Q: The target is a bacterial GCN5-related N-acetyltransferase: MGYVIRAALESDAQGINEVSQYLGYSALSLSESLLKLQALLNSSNDWVYVAQLNDHVVGWLHLFYAHRLASESFYEIGGLVVSEDVRGQGIGRALVQYALDAHKGKFRVRCNELRTDSHQFYEAIGFSSSKSQRVFQIRL

The starting binder is a nanobody, numbered sequentially along its chain: EVQLVESGGGLVQAGGSLRLSCAASGSISGIVNQGWYRQAPGKQRVVVASIYGSGDTYYSNSVKGRFTISRDNAKNTVYLQMNSLKPEDTAVYYCWLLLEGAKEYWGQGTQVTVSS

Here is the predicted structure of the unmutated complex.
Amino acid sequence: MGYVIRAALESDAQGINEVSQYLGYSALSLSESLLKLQALLNSSNDWVYVAQLNDHVVGWLHLFYAHRLASESFYEIGGLVVSEDVRGQGIGRALVQYALDAHKGKFRVRCNELRTDSHQFYEAIGFSSSKSQRVFQIRL
Amino acid sequence: EVQLVESGGGLVQAGGSLRLSCAASGSISGIVNQGWYRQAPGKQRVVVASIYGSGDTYYSNSVKGRFTISRDNAKNTVYLQMNSLKPEDTAVYYCWLLLEGAKEYWGQGTQVTVSS
């Protein structure tokens, strides 16, 4: 394979930040990006995987485990980013498949209902659509 | 609990060869990925080669064609055959293993020094 999927290291913070910025996510300083990555790497309920091509991070996936009090607990894909420069090479699928191979249990991902390309992507991997939800937020 | 023990490092002249071994203690099942990283003085640790649970392999561009990763499942051992060594290959080499359940293990590292 021309790329590798692996667990993120702290040294990946810059590459992760750069890929995220190309896709319109908020710009973070390197120090902010490192702190966020460190928090996830030190968590027993979070995993970060990276795709590396030619010594550069070209994509990442964040997975977290959601403990549920009364229903089945599950892993959720909290984020999946692939650089536009390498899209169409199956890297997004490889990131997801790596997470599915490394973990056992129920998996969930939430997609914007209007993003049919994301729906087709996850269905092609083997996810089934189940329901839509309205998100409510409050800031205190 | 799994422990990884590397062997086979040492000093070699440029153009030479070394074979690294990484033996895993304990019962190994559910291999997702495993392989070798290296860290040169003053540099970040980088992936060198990996072998996926399926047997698919990855090589970094700097070692492709010179290094070969292989696995002996009966011995729970992964190997890195390093040919045509260059001074730039001088580093501490770390064995690495990822099992199902997100169980990640690292060896203590073995020094490889390539003199000109």
């Amino acid at each position: 394979m021309g790329y590798v999927i692996r667990a993120a290291l702290e040294s990946d913070a810059q590459g992760i930040n750069e890929v995220s910025q190309y896709l319109g996510y908020s710009a973070l300083s390197l120090s902010e990006s490192l702190l966020k990555l460190q928090a996830l790497l030190n968590s027993s309920n979070d995993w970060v995987y990276v795709a590396q091509l030619n010594d550069h991070v070209v994509g990442w996936l964040h997975l977290f485990y959601a403990h549920r009090l009364a229903s089945e607990s599950f892993y959720e894909i909290g984020g999946l980013v692939v650089s536009e420069d390498v899209r169409g090479q199956g890297i997004g699928r490889a990131l997801v498949q790596y997470a599915l191979d490394a973990h056992k249990g129920k998996f969930r991902v939430r997609c914007n209902e209007l993003r049919t390309d994301s729906h087709q992507f996850y269905e092609a991997i083997g996810f089934s659509s189940s329901k839509s939800q309205r998100v409510f937020q409050i800031r205190l | 609990e799994v422990q990884l023990v590397e062997s086979g490092g040492g000093l070699v002249q440029a153009g030479g060869s070394l074979r690294l071994s990484c033996a895993a203690s304990g019962s190994i099942s559910g291999i997702v990925n495993q392989g070798w990283y290296r860290q040169a003085p003053g540099k970040q640790r980088v992936v060198v080669a990996s072998i996926y649970g399926s047997g698919d392999t990855y090589y970094s561009n700097s070692v492709k064609g010179r290094f070969t990763i292989s696995r002996d499942n009966a011995k729970n051992t992964v190997y890195l055959q390093m040919n045509s060594l260059k001074p730039e290959d001088t580093a501490v080499y770390y064995c690495w293993l990822l099992l199902e359940g997100a169980k990640e293990y690292w060896g203590q590292g073995t020094q490889v020094t390539v003199s000109s």

A: All structures and binding outcomes here are predictions from computer models of the complex, not measurements.

Q: Binder glycine 101 to leucine, in CDR3: keep or toss?

A: Toss; predicted binding worsens greatly. Gly101 forms a backbone-to-backbone hydrogen bond with target Ala102, whereas the leucine design has no reliable placement. A branched side chain may disturb this loop's fit, though the cause is uncertain.

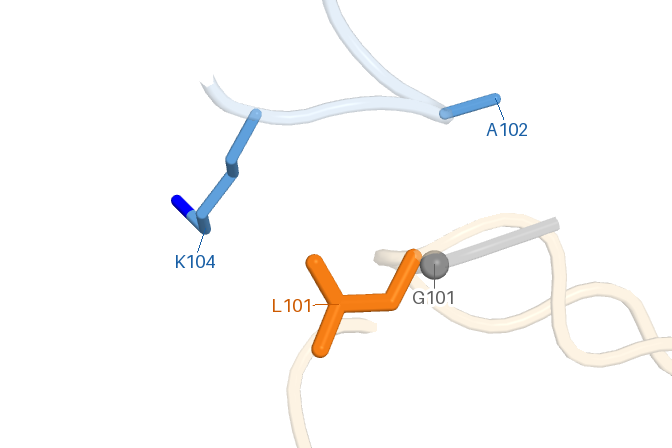
Glycine 101 to leucine, with the old residue in gray, the new in orange, and target Ala102 and Lys104 in blue. Each close-up shows one of several predicted models, with close polar atoms joined by dashes; the text goes by what most predictions agree on, which may be fewer bonds.

Q: What consequence does glycine 101 to serine have?

A: Predicted binding becomes much weaker. Even this small polar replacement leaves the pose, and the bond to target Ala102, in doubt, so bulk alone seems an inadequate explanation.

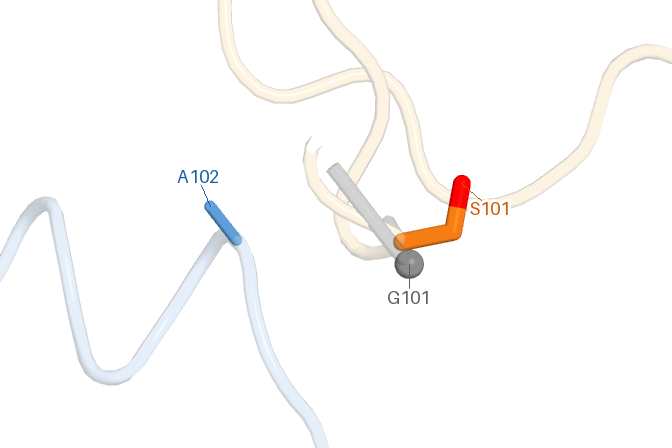
Glycine 101 to serine, overlaid on the earlier pose, beside target Ala102.

Q: What is the expected outcome of binder alanine 102 to tryptophan, also in CDR3?

A: Much diminished binding is expected. The alanine rests against target Trp47, and its backbone hydrogen-bonds to that of the target's own Ala102. No dependable pose emerges with tryptophan, perhaps because its double ring crowds that close approach.

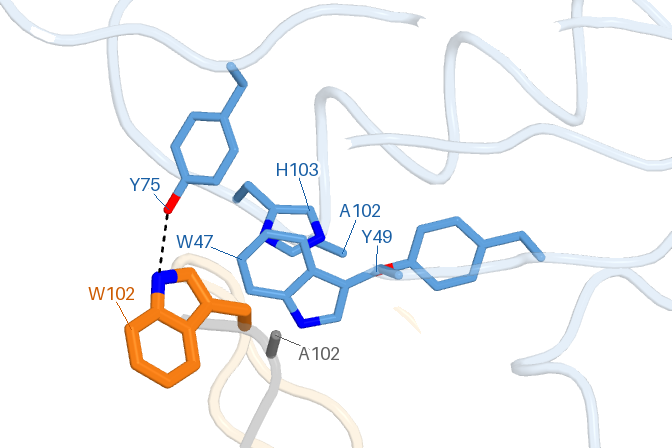
Alanine 102 to tryptophan, among target Trp47, Tyr49, Tyr75, Ala102 and His103.

Q: Is weaker binding predicted for binder threonine 57 to phenylalanine, in CDR2?

A: Yes, weaker binding is predicted. Thr57 meets target Met1 through a hydrogen bond between backbones, while the phenylalanine design cannot be placed with confidence. That contact does not explain why the side chain matters.

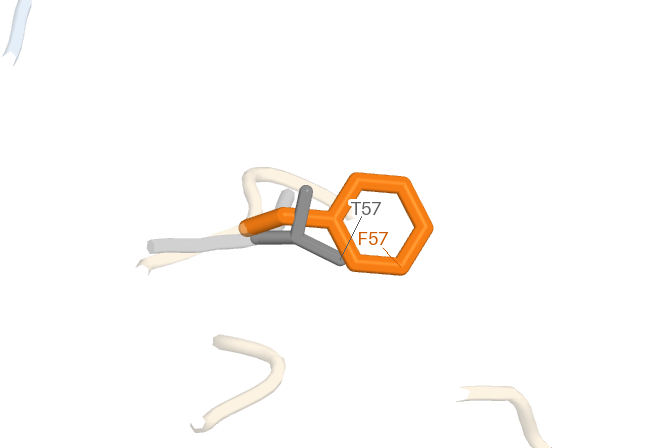
Threonine 57 to phenylalanine, with no target residue near enough to show.

Q: Does tyrosine 58 to tryptophan, in CDR2, help or hurt?

A: It helps predicted binding greatly, and this design becomes the reference for further replacements. Tyr58 lies against target Gly2, Tyr3 and Val4, and tryptophan keeps the latter two. Elsewhere, binder Asn33 gains a hydrogen bond to target Tyr98, while binder Thr57 loses its bond to target Met1. The broader ring may cover this patch better, although the new hydrogen bond could also contribute.

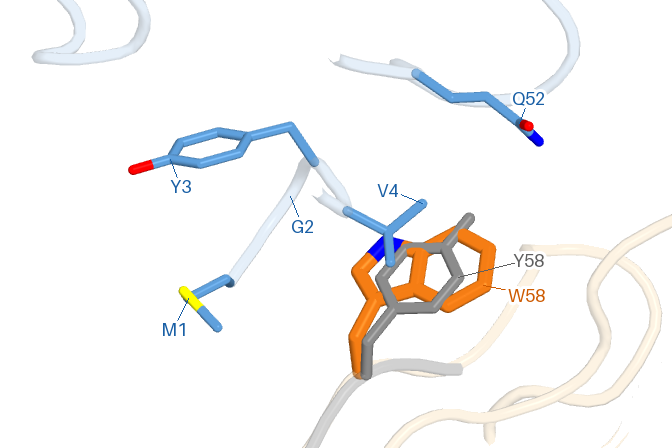
Tyrosine 58 to tryptophan, beside target Met1, Gly2, Tyr3, Val4 and Gln52.

Q: Valine 32 to lysine, in CDR1: keep or toss?

A: Toss; modelled binding worsens sharply. Val32 nestles against Tyr98, Asp101 and Ala102 on a target helix, and lysine yields no trustworthy pose. Despite the nearby aspartate, a long, positively charged chain seems a poor substitute for compact nonpolar packing.

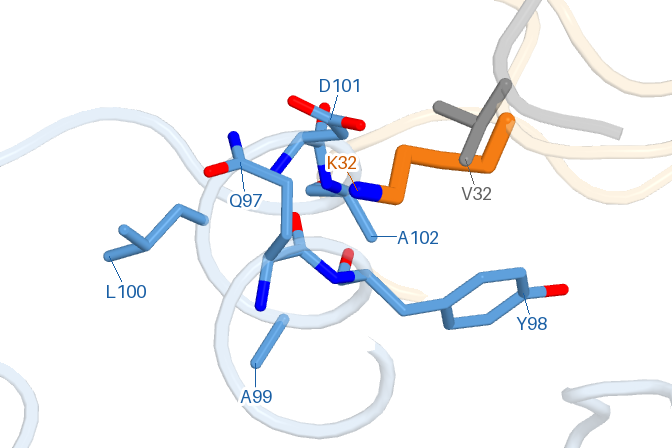
Valine 32 to lysine, overlaid on the earlier pose, near target Tyr98, Asp101 and Ala102.

Q: What does leucine 98 to phenylalanine, in CDR3, do to binding?

A: Predicted binding becomes stronger, and Phe98 joins Trp58 in the reference. Leucine touches only target Tyr98, while phenylalanine also reaches target Tyr49 and Ala102. The ring plausibly fills this aromatic patch better, and the gain comes despite binder Asn33 losing its hydrogen bond to target Tyr98.

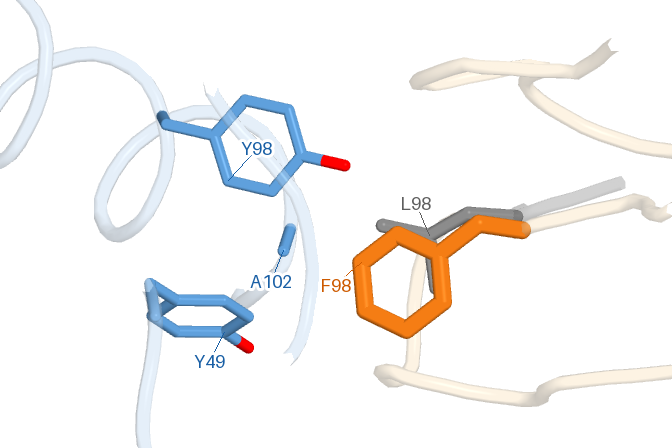
Leucine 98 to phenylalanine, with target Tyr49, Tyr98 and Ala102.

Q: What is expected from binder alanine 102 to glycine?

A: Binding is expected to stay about the same, so the reference keeps alanine. Packing against target Trp47 gives way to a hydrogen bond from the glycine backbone to that residue, and the bond to target Ala102 persists. Binder Trp106 also meets target Leu9. These gains may offset the missing methyl group.

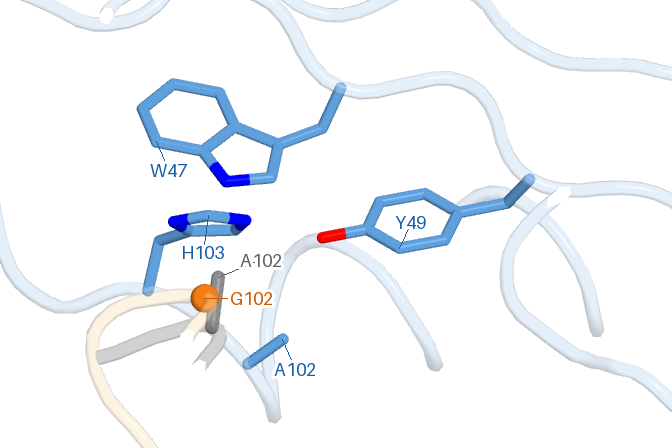
Alanine 102 to glycine, with target Trp47, Tyr49, Ala102 and His103.

Q: Is the design with asparagine 33 to glutamine, in CDR1, expected to bind less well than the reference?

A: No; better binding is expected, and Gln33 is carried forward. In the reference, Asn33 hydrogen-bonds to the backbone of target Ile5 and leans on target Tyr98. Glutamine keeps both contacts and adds a hydrogen bond to that tyrosine. Its extra methylene probably lets the amide bridge the target's strand and helix.

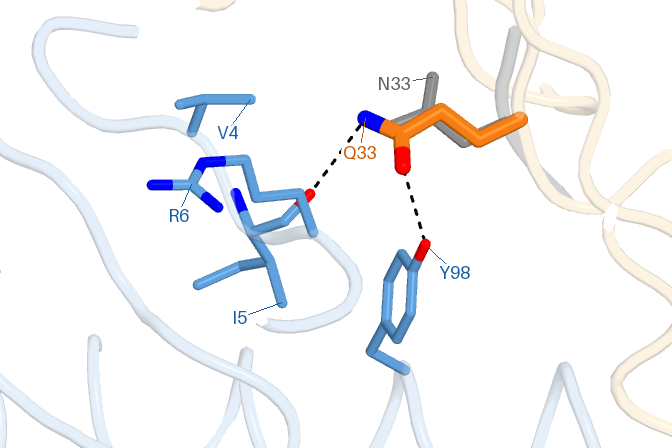
Asparagine 33 to glutamine, with target Val4, Ile5, Arg6 and Tyr98.

Q: With Gln33 in place, does binder alanine 102 to glycine help or hurt?

A: Neither, by prediction, and alanine stays. Glycine again trades packing for a backbone hydrogen bond to target Trp47, but now loses the bond to target Ala102. Binder Phe98 exchanges target Ala102 for Ala7, while binder Glu100 and Trp106 pick up target Lys104 and Leu9, respectively. The changes appear to balance.

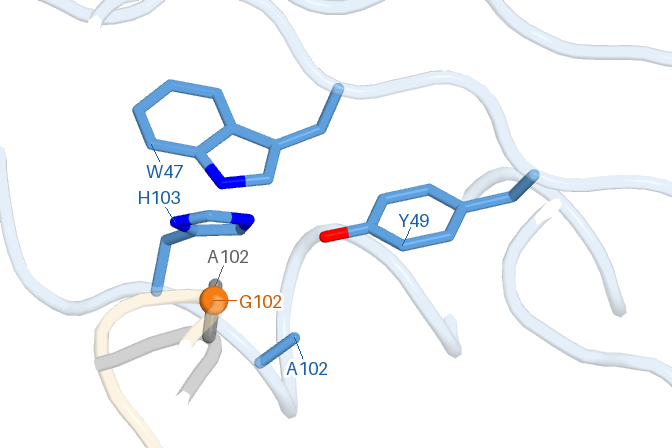
Alanine 102 to glycine, near target Trp47, Tyr49, Ala102 and His103.

Q: Binder alanine 102 to asparagine: keep or toss?

A: Toss; computed binding is far worse. Alanine's contacts with target Trp47 and Ala102 give way to an uncertain pose. With glycine tolerated and both asparagine and tryptophan costly, this position seems to have room only for the smallest residues.

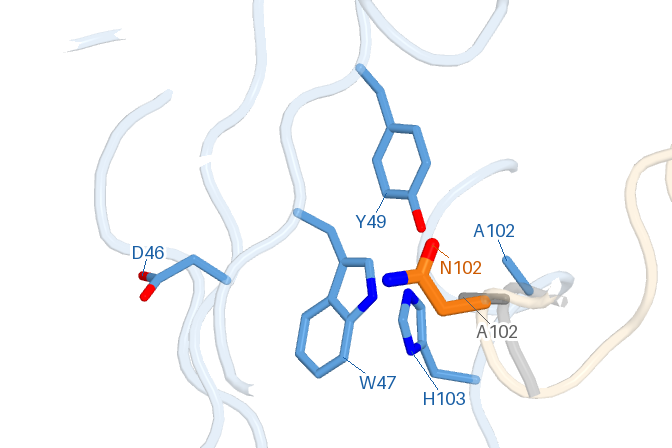
Alanine 102 to asparagine, overlaid on the earlier pose, near target Asp46, Trp47, Tyr49, Ala102 and His103.

Q: What consequence does binder phenylalanine 98 to histidine have?

A: Predicted binding becomes weaker. Histidine still touches target Tyr49 and Tyr98, even hydrogen-bonding to the latter, but no longer reaches target Ala102. Binder Ala102 loses both its contacts, while binder Lys103 gains packing against target Trp47 and hydrogen bonds to the backbones of target Ser43 and Asp46. The smaller, more polar ring seems to rearrange the loop's contacts, and the new bonds apparently fail to compensate.

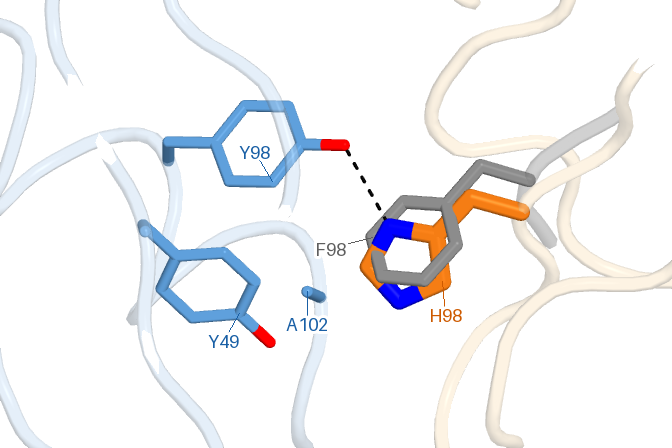
Phenylalanine 98 to histidine, with target Tyr49, Tyr98 and Ala102.

Q: What is the expected outcome of binder glycine 101 to tyrosine?

A: Little change in binding is expected, so glycine remains. Tyrosine preserves the backbone bond to target Ala102 and lies against target Lys104. Binder Glu100 also gains contact with that lysine, and binder Trp106 with target Leu9. Glycine is therefore not indispensable. The flat ring may suit the lysine's hydrocarbon stem, but the leucine and serine designs come from the starting binder, so the different background could matter too.

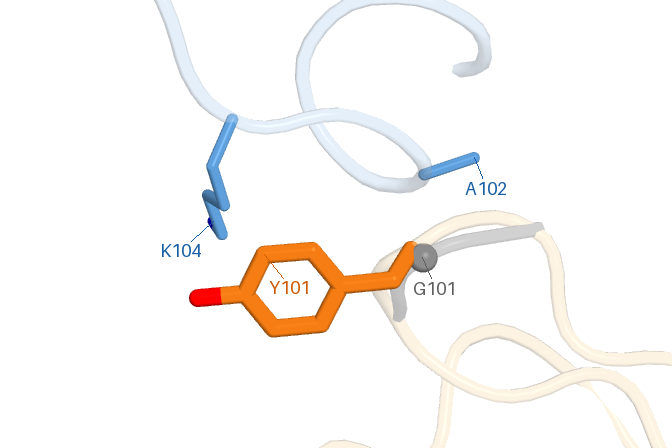
Glycine 101 to tyrosine, beside target Ala102 and Lys104.

Q: Is weaker binding expected from binder valine 32 to threonine?

A: Yes, much weaker binding is expected. Valine's packing against target Tyr98, Asp101 and Ala102 disappears, and threonine finds no lasting contact. The pose shifts, and binder Phe98 loses target Ala102. Threonine is about valine's size, with a hydroxyl in place of a methyl, which suggests that nonpolar character matters here.

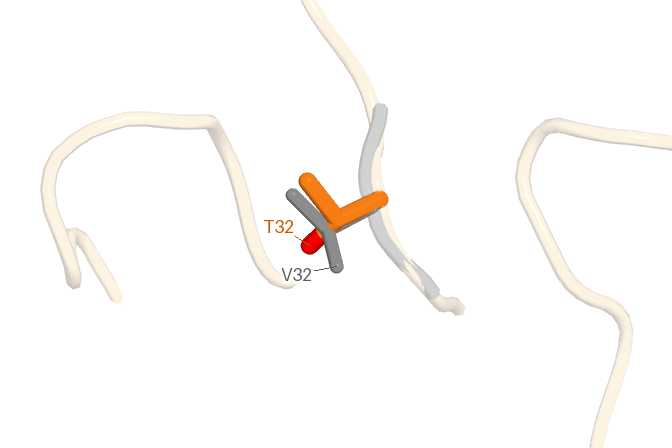
Valine 32 to threonine, with the old binder overlaid on the new pose and no target residue near enough to show.

Q: Does binder tryptophan 58 to leucine help or hurt?

A: It hurts predicted binding badly. Both side chains touch target Tyr3 and Val4, so the contact partners alone do not explain the loss. Tryptophan's advantage over both tyrosine and leucine suggests that a broad aromatic face covers them best.

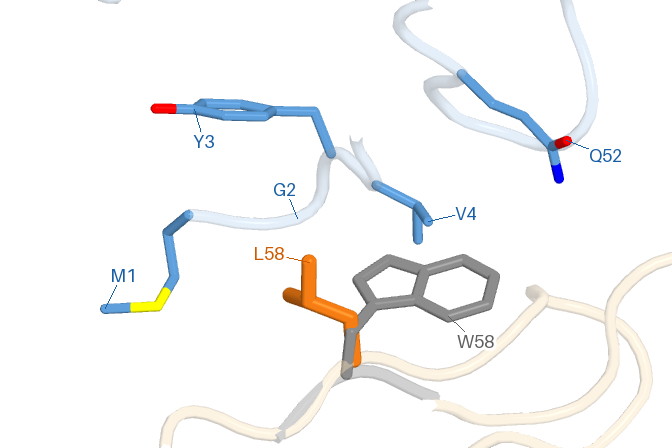
Tryptophan 58 to leucine, beside target Met1, Gly2, Tyr3, Val4 and Gln52.

Q: Binder glutamine 33 to tyrosine: keep or toss?

A: Toss; predicted binding falls steeply. Glutamine hydrogen-bonds to target Tyr98 and the backbone of target Ile5, whereas tyrosine gives no convincing pose. A bulky, rigid ring probably cannot reproduce the amide's bridge.

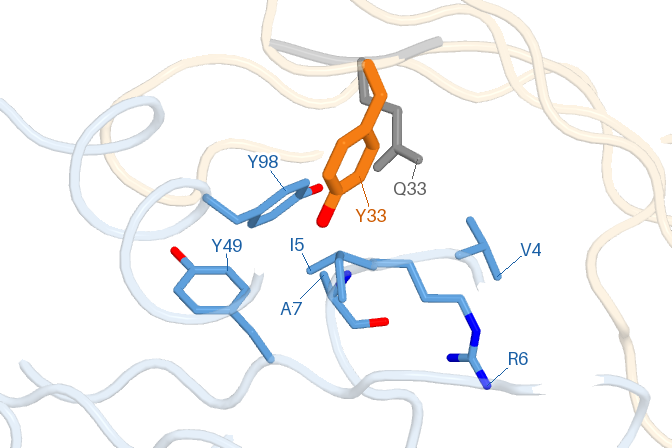
Glutamine 33 to tyrosine, overlaid on the earlier pose, near target Val4, Ile5, Arg6, Ala7, Tyr49 and Tyr98.

Q: Which design is best overall?

A: The one combining tyrosine 58 to tryptophan, leucine 98 to phenylalanine and asparagine 33 to glutamine. It has a confidently modelled interface and is predicted to bind far better than the start.

Its sequence is: EVQLVESGGGLVQAGGSLRLSCAASGSISGIVQQGWYRQAPGKQRVVVASIYGSGDTWYSNSVKGRFTISRDNAKNTVYLQMNSLKPEDTAVYYCWLFLEGAKEYWGQGTQVTVSS

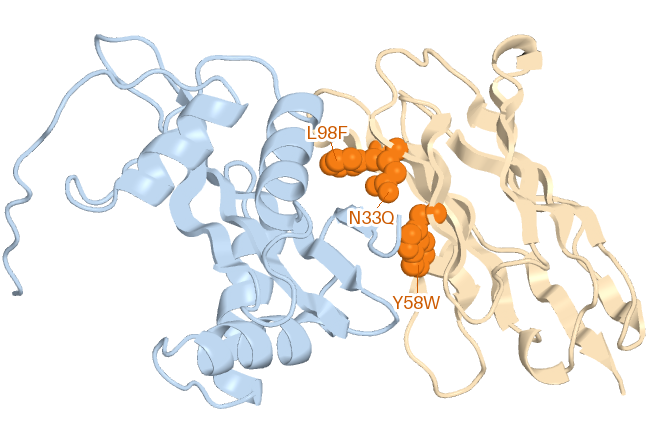
The whole final complex, with the target pale blue, the binder pale orange and the changed side chains as orange spheres.

Q: What does this target want from a binder?

A: The predictions favor surrounding target Tyr98 with a compact, nonpolar valine at binder position 32, a phenylalanine at 98 that also reaches target Tyr49 and Ala102, and a glutamine at 33 that bridges to the backbone of target Ile5. They also favor a broad tryptophan at binder position 58, against target Tyr3 and Val4.

Where CDR3 meets the backbone of target Ala102, they favor alanine or glycine at binder position 102 and glycine at 101, with tyrosine tolerated there in the improved binder. Across the binder, they advise against polar or charged residues at 32, a bulky ring at 33, phenylalanine at 57, leucine at 58, histidine at 98, larger side chains at 102 and, at least in the starting background, leucine or serine at 101.